# Mutating a minibinder against a *Nonomuraea* monooxygenase

The surface that this binder covered was a patch of helices and loops, with exposed hydrophobic side chains set among charges and backbone groups. It belonged to an antibiotic biosynthesis monooxygenase from *Nonomuraea jabiensis*. Every structure, and every verdict on binding, came from computation rather than measurement.

Target sequence: MIVRTWTGRVPIRHAAAFARHLQATGAAECATVPGCLGSRTVRTEIDGWVEFRFISRWQSWEAIGLFAGPDIGKAVLYPGDEAYELRASATVEHEEIET

Starting binder, 81 residues: SEEKKRRIIEIIERKIAVVRDPIFRERLEDLLALVRAVGPGPGAEEELRAIAAVLKARLKRELAEGEESAARAIREVERIQ

Computed backbone of the complex, before any changes:
Amino acid sequence: MIVRTWTGRVPIRHAAAFARHLQATGAAECATVPGCLGSRTVRTEIDGWVEFRFISRWQSWEAIGLFAGPDIGKAVLYPGDEAYELRASATVEHEEIET
Amino acid sequence: SEEKKRRIIEIIERKIAVVRDPIFRERLEDLLALVRAVGPGPGAEEELRAIAAVLKARLKRELAEGEESAARAIREVERIQ
């Protein structure tokens, strides 16, 4: 199992709306991809910003490639992200979890 | 499944030529790279089926965002599934 963690932050005033946007975009799309095992979002307030960690679980590296493309370390972004003054990490972290 | 691979490539290339949103274009280019990398042999059919499913879901999102060109592409993907 592989855990993929995307990180981005928005100003506090945009956090509630961005949370809904993230569910409608990244979370909804991940759910359509064969080999996606689920996702969750963690929120943390940091000095006037809310940091979102979007955490998805995957059966294989191939399944992640279907979602993220051939450069799996690249962040997946969506139309409308800019409306929230999103500052996303350009790279995404992966952790392989043995079972 | 070489024929299915060719048909998927044609659908994606036609969509890339007309898509307006650069984010949607990048996502289509990502899928194009994946489908081109599908080799002949065992498992190719399953790989192509997975790519087609993802392509269809993305085209439905494009249509919902106002990319009218996605409607024809969705029908073409459904014909090869």

The binder met the target with its second and third helices. Each design added mutations to the running best, initially this starting binder.

## Phe24Leu/Glu26Lys/Arg27Tyr

Against the target, Phe24Leu/Glu26Lys/Arg27Tyr made for a far worse predicted binder. On helix 2, Phe24 had touched target Pro79, Glu26 had paired with target Lys74, and Arg27 had bound target Glu29 and the Phe67 backbone. No reliable pose emerged, perhaps because both salt bridges were forfeited.

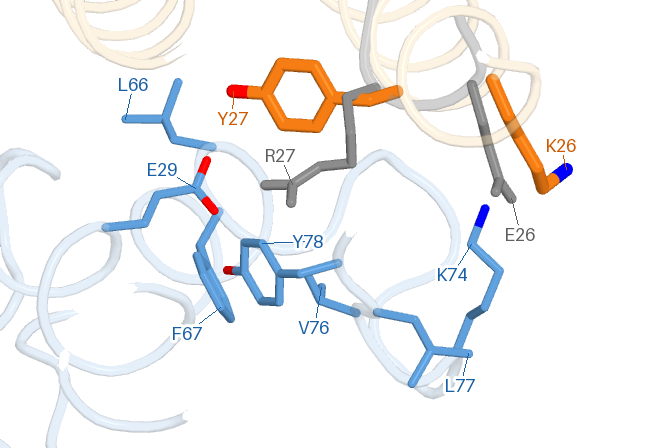
Arg27Tyr and Glu26Lys on the earlier pose, with old side chains gray, new ones orange, and target residues including Glu29 and Lys74 blue. Here and below, any dashes link polar atoms that lie close in one sampled model; a bond that most other predictions lack is treated as absent in the text.

## Leu34Tyr/Ala50Asn/Arg61Lys

It seemed that Leu34Tyr/Ala50Asn/Arg61Lys was highly unfavorable to predicted binding. Leu34, on helix 2, had rested against target Leu66 and Pro70; tyrosine left Pro70 and hydrogen-bonded to the target's Glu62 backbone. On helix 3, Asn50 met target Pro34 and Lys61 kept arginine's bond to the target's Ala24 backbone, but Val54 lost target Leu66. Disturbed hydrophobic packing may have outweighed the gains.

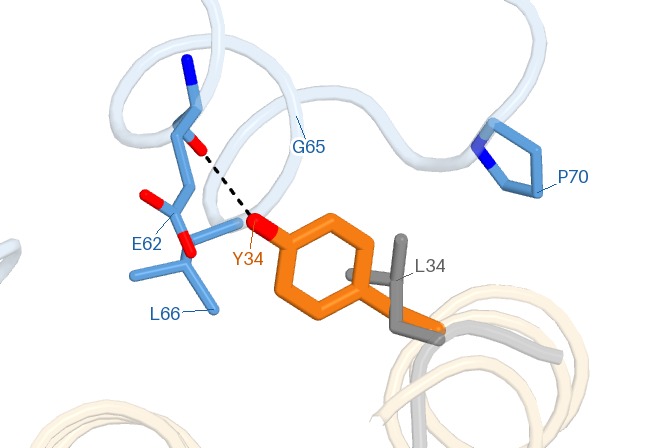
Leu34Tyr with target Glu62, Gly65, Leu66 and Pro70.

## Arg27Gln/Leu34Met/Glu47Arg

With Arg27Gln/Leu34Met/Glu47Arg, the binder was predicted to bind far more loosely. Neutral Gln27 only brushed target Glu29, although binder Arg61 picked up that salt bridge. Met34 traded target Pro70 for Gly65, and position 47, on helix 3, made no lasting contact either way. Arg27's bonds were apparently hard to replace.

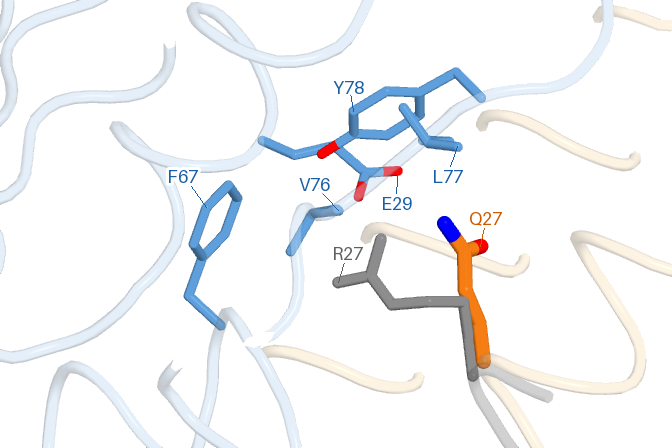
Arg27Gln with target Glu29, Phe67 and Tyr78.

## Ile23Leu/Leu34Ala/Val54Leu

Next came Ile23Leu/Leu34Ala/Val54Leu, a far looser predicted binder than the running best. Leu23, on helix 2, still met target Tyr78 and Pro79, and Leu54 still met target Val33 and Leu66. Small Ala34, however, scarcely reached target Leu66, probably leaving a gap, and binder Asp30 lost its salt bridge to target Lys74.

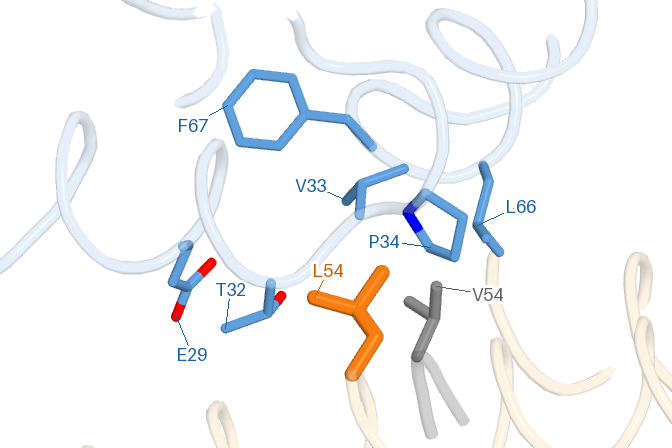
Val54Leu with target Val33, Pro34 and Leu66.

## Ile23Val/Glu26Gln/Lys60Glu

When it came to Ile23Val/Glu26Gln/Lys60Glu, predicted binding got much worse. Val23 kept isoleucine's partners, and position 60, on helix 3, stayed clear of the target. Uncharged Gln26 only grazed target Lys74, and Asp30's bridge went too, suggesting a cost to leaving that lysine unpaired.

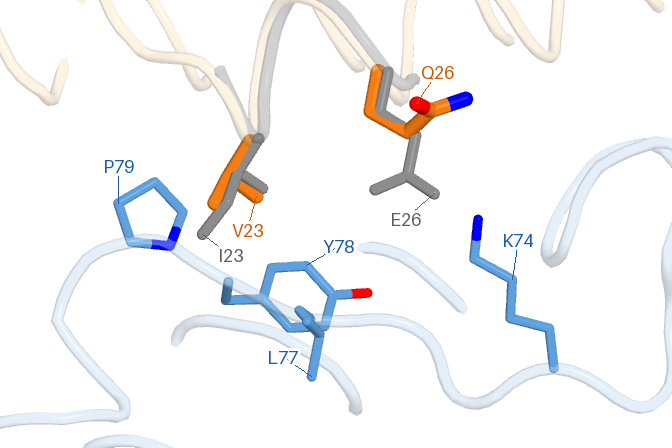
Ile23Val and Glu26Gln with target Lys74, Tyr78 and Pro79.

## Ile8Val/Phe24His/Glu46Arg

Against the target, Ile8Val/Phe24His/Glu46Arg made for a better predicted binder. Position 8, on helix 1, remained outside the interface, and His24 lay against target Pro79 as phenylalanine had. On helix 3, Arg46 formed a salt bridge with target Glu62, where glutamate had made no lasting contact, and Ala50 settled against target Leu66. The charge reversal was a plausible cause, though never tested alone. This became the running best.

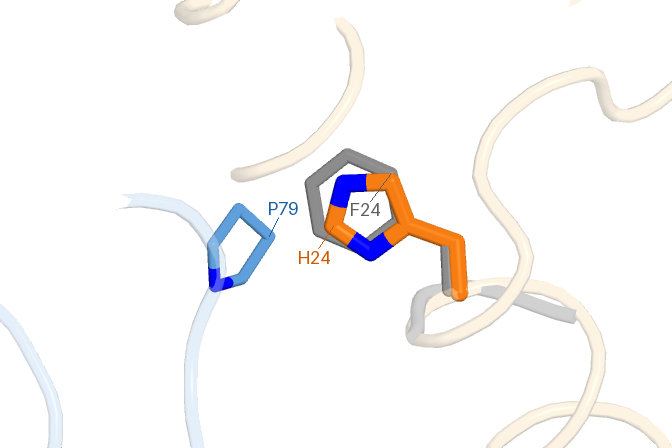
Phe24His with target Pro79.

## Asp30Val/Ala57Ser/Arg58Gln

Placed in the running best, Asp30Val/Ala57Ser/Arg58Gln seemed very unfavorable to computed binding. Asp30, on helix 2, had touched target Gly69 and Pro70 while pairing with Lys74. On helix 3, Ala57 had met target Thr32, and Arg58 had bound target Glu29 and the Leu66 and Phe67 backbone. Perhaps for lack of those charges, the binder docked differently, with Val30 against target Thr44 and Gln58 bonded to target Arg53.

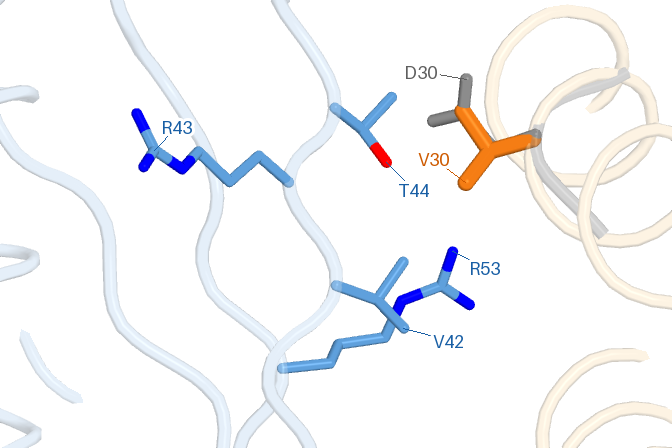
Asp30Val, with the old binder laid onto the new pose, near target Thr44 and Arg53.

## Arg27Met/Leu34Trp/Arg61Met

Carrying Arg27Met/Leu34Trp/Arg61Met, the binder was expected to bind far more loosely. No trustworthy complex was found. Methionines could not reproduce the arginines' bonds to target Glu29, Phe67 and Ala24, and tryptophan may have been too bulky beside target Leu66.

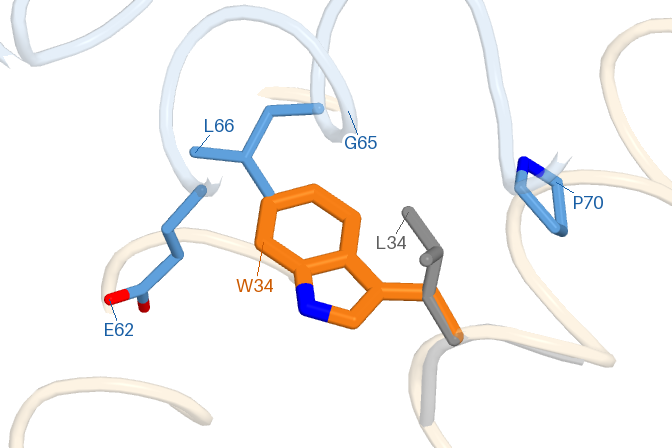
Leu34Trp on the earlier pose, with target Leu66 and Pro70.

## Ala50Val/Val54Ala/Arg61His

Ala50Val/Val54Ala/Arg61His, all on helix 3, gave a much looser predicted binder than the running best. Val50 kept target Leu66, but shorter Ala54 lost target Val33. His61 lay against target Thr25 and Tyr78 instead of bonding to Ala24, and binder Arg58 lost its backbone bonds too. Packing apparently could not replace those hydrogen bonds.

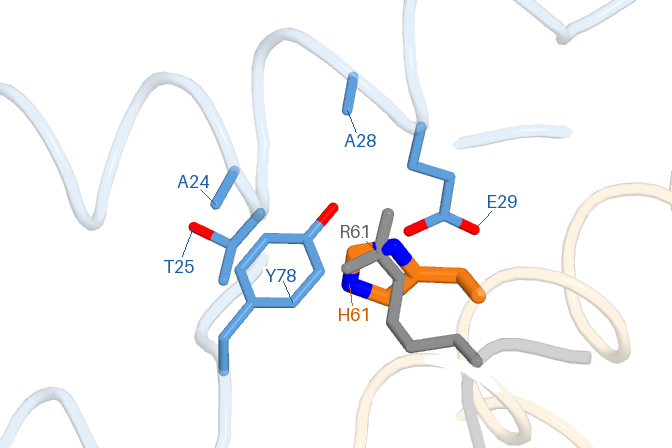
Arg61His with target Ala24, Thr25 and Tyr78.

## Asp30Glu/Ile51Ala/Arg58Tyr

As for Asp30Glu/Ile51Ala/Arg58Tyr, predicted binding fell sharply. The model could not place the binder with confidence. Ile51, on helix 3, had only skimmed target Leu66, so likelier causes were the longer acid near target Lys74 and the loss of Arg58's charge and backbone bonds.

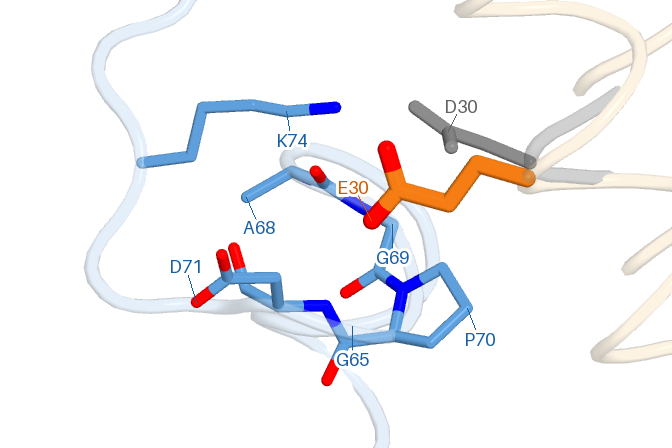
Asp30Glu on the earlier pose, with target Gly69, Pro70 and Lys74.

## Leu34Asn/Glu47Asp/Val54Ala

Leu34Asn/Glu47Asp/Val54Ala made for a far worse binder in the prediction. Asp47 removed a close approach to the like-charged target Glu62. But Asn34 exchanged leucine's packing for a bond to the target's Gly65 backbone, while Ala54 hardly reached target Leu66. That hydrophobic side chain was probably left poorly covered.

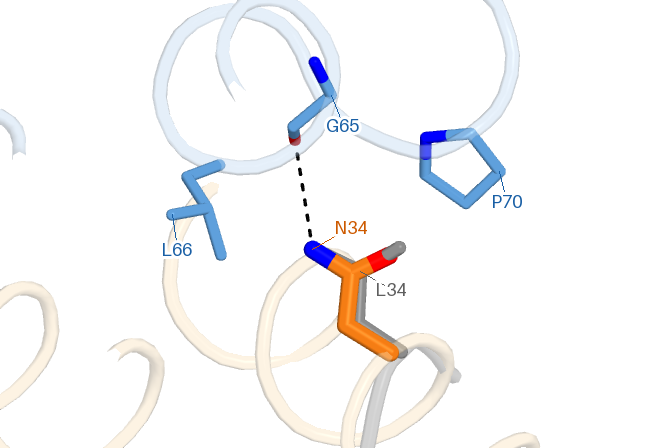
Leu34Asn with target Gly65, Leu66 and Pro70.

## Leu34Tyr/Ala50Val/Arg61Thr

Leu34Tyr/Ala50Val/Arg61Thr appeared strongly unfavorable to modelled binding. The pose shifted: Tyr34 left target Leu66 for Pro70 and Asp71, Val50 moved to target Trp61, and short Thr61 lost hold of the target. Binder Asp30's salt bridge also broke. Again, tyrosine seemed a poor fit for leucine's place.

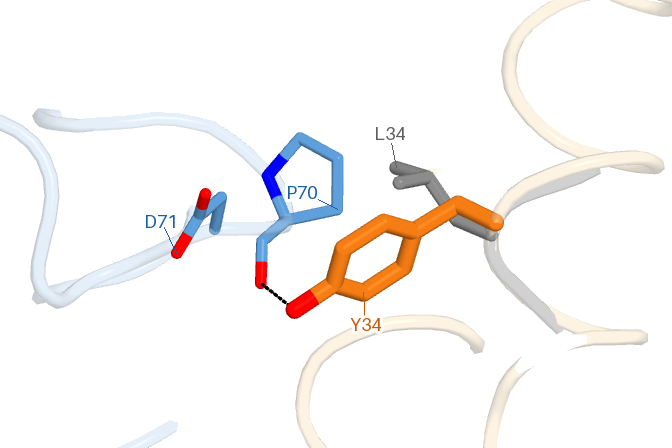
Leu34Tyr, with the old binder laid onto the new pose, near target Pro70 and Asp71.

## Asp30Glu/Glu47Asp/Arg61Leu

With Asp30Glu/Glu47Asp/Arg61Leu in place, the predicted grip was far looser. Asp47 again avoided target Glu62, but Glu30 lost target Lys74 despite keeping its charge. Leu61, like histidine, swapped the bond to target Ala24 for contact with Thr25 and Tyr78, and binder Arg58's backbone bonds again vanished. The two arginines may have worked together.

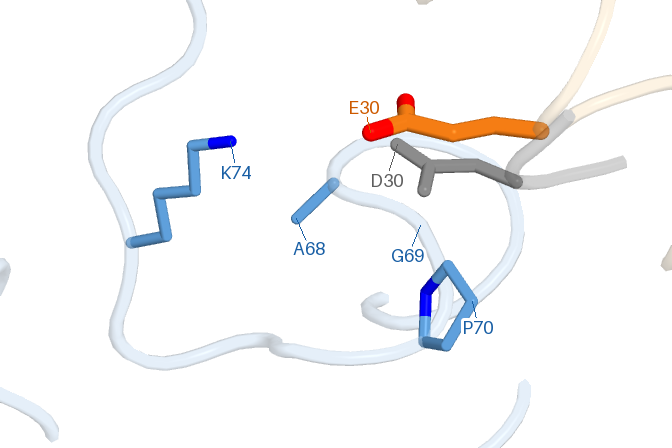
Asp30Glu with target Gly69, Pro70 and Lys74.

## Arg27Tyr/Arg46Lys/Ala50Gly

Here Arg27Tyr/Arg46Lys/Ala50Gly was evaluated, and it was a far looser predicted binder than the running best. Its placement was uncertain. Lys46 kept a charge suited to target Glu62, but Tyr27 could not form a salt bridge with target Glu29. Gly50 removed the methyl that had met target Leu66 and may have loosened helix 3.

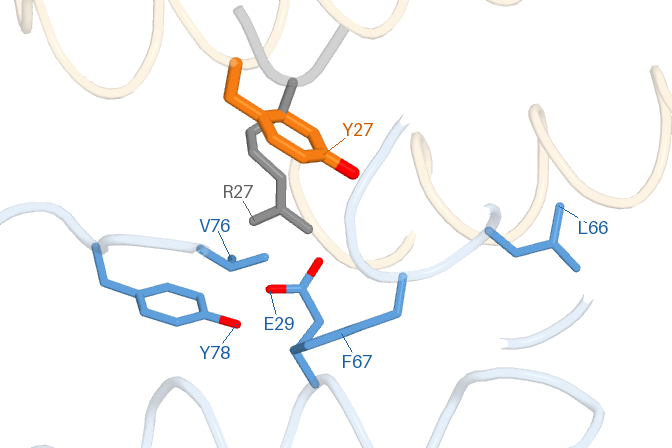
Arg27Tyr with target Glu29, Phe67 and Tyr78.

## Ile23Met/Arg27Trp/Val54Ile

When it came to Ile23Met/Arg27Trp/Val54Ile, computed binding got far worse. No convincing pose remained. Positions 23 and 54 stayed hydrophobic, so suspicion fell on Trp27, which put a bulky neutral ring where arginine had paired with target Glu29.

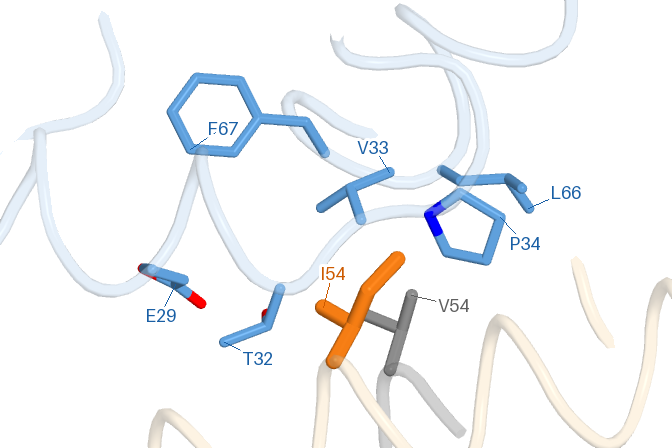
Val54Ile with target Val33, Pro34 and Leu66.

## Arg46Ala/Ala50Arg/Ile51Glu

Against the target, Arg46Ala/Ala50Arg/Ile51Glu made for a much worse predicted binder. There was no dependable pose to inspect. Ala46 gave up the bridge to target Glu62, while Arg50 and Glu51 put charges where nonpolar residues had bordered target Leu66, probably a poor match.

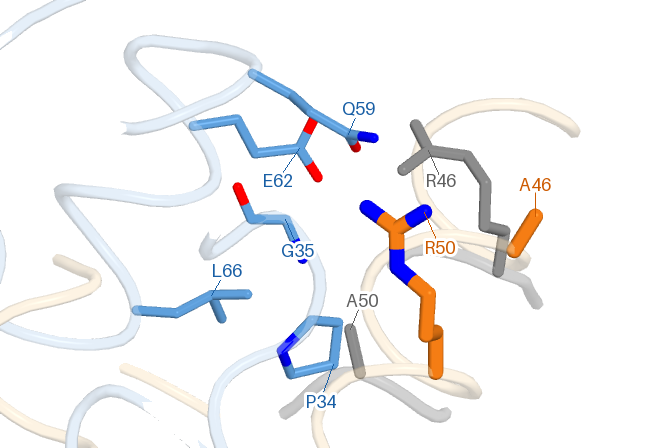
Ala50Arg and Arg46Ala on the earlier pose, with target Pro34, Glu62 and Leu66.

## Asp30Glu/Arg46Gln/Ala57Gly

It seemed that Asp30Glu/Arg46Gln/Ala57Gly was very unfavorable to predicted binding. Glu30 still touched target Gly69 and Pro70 but again missed Lys74, suggesting that length mattered. Gln46 lost target Glu62, Gly57 lost target Thr32, and binder Arg27's salt bridge disappeared as well.

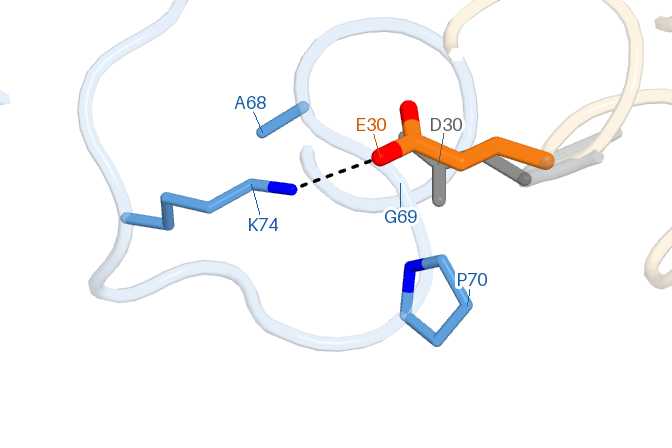
Asp30Glu with target Ala68, Gly69, Pro70 and Lys74.

## Asp21Glu/Ala33Val/Ala53Thr

Once Asp21Glu/Ala33Val/Ala53Thr was introduced, the binder was predicted to bind more tightly. Glu21, in the loop before helix 2, and Val33, on that helix, turned glancing contacts into packing against target Pro79 and Pro70, respectively. Thr53, on helix 3, newly reached target Pro34. Binder Ile23 gained target Leu77, though Ala50 lost target Leu66. Slightly larger side chains seemed to fill the rim, although none could be credited alone. This became the running best.

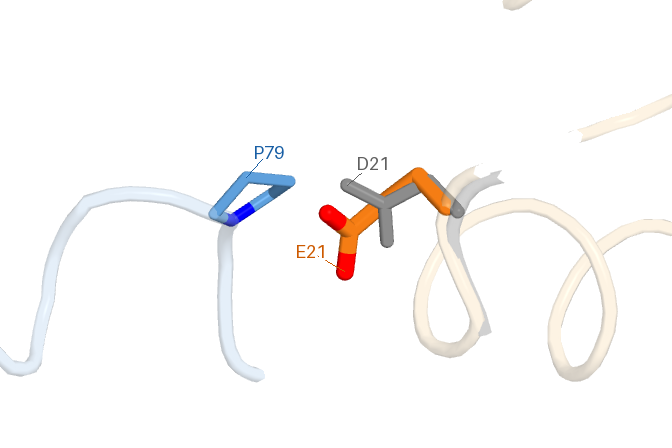
Asp21Glu with target Pro79.

## Glu21Phe/Arg58Asn/Arg61His

Glu21Phe/Arg58Asn/Arg61His produced a far looser predicted binder than the running best. No credible pose was obtained. Phe21 might have suited target Pro79, but Asn58 and His61 probably lacked the charge and reach with which the arginines had held target Glu29 and the nearby backbone.

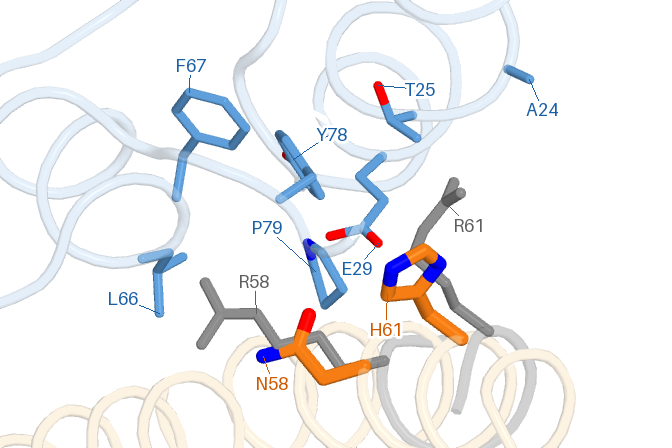
Arg61His and Arg58Asn with target Ala24, Glu29, Leu66 and Phe67.

## What the target wanted

The overall best combined Ile8Val/Phe24His/Glu46Arg with Asp21Glu/Ala33Val/Ala53Thr. It was predicted to bind far better than the start, with a confidently modelled interface.

Final binder: SEEKKRRVIEIIERKIAVVREPIHRERLEDLLVLVRAVGPGPGAERELRAIATVLKARLKRELAEGEESAARAIREVERIQ

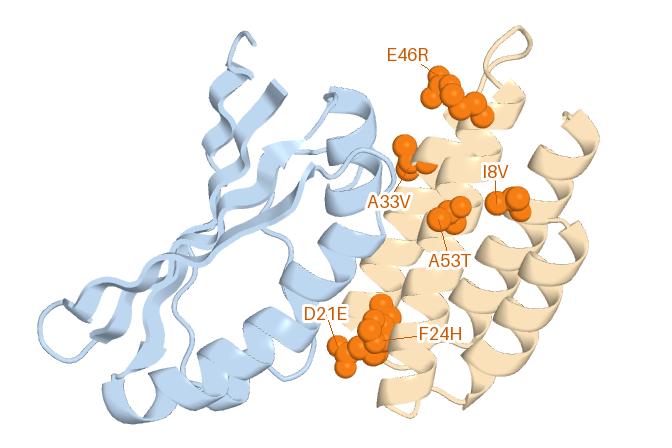
The final complex, with the target pale blue, the binder pale orange and side chains that differ from the start as orange spheres.

Because mutations always came in groups, the preferences at individual positions were inferences. The predictions favored arginines at binder positions 27 and 58, serving target Glu29 and the backbone around Phe67, and at 61, reaching the target's Ala24 backbone. Target Lys74 was best met by binder Glu26 and the short Asp30.

They also favored modest hydrophobic side chains: binder Leu34 on target Leu66, Val54 on target Val33, Ala57 on target Thr32, and Ile23 along target Leu77 to Pro79. Around the rim, the target's prolines accepted binder Glu21 and His24 at Pro79, Val33 at Pro70, and Ala50 and Thr53 at Pro34. Binder Arg46 arrived with a gain, but its bridge to target Glu62 was not among the final contacts.

The changes to avoid, by these predictions, were replacing the interface arginines, removing the acids facing target Lys74, lengthening binder Asp30, and altering the size or polarity of binder Leu34. The gains came with that core left intact and small additions around its edge.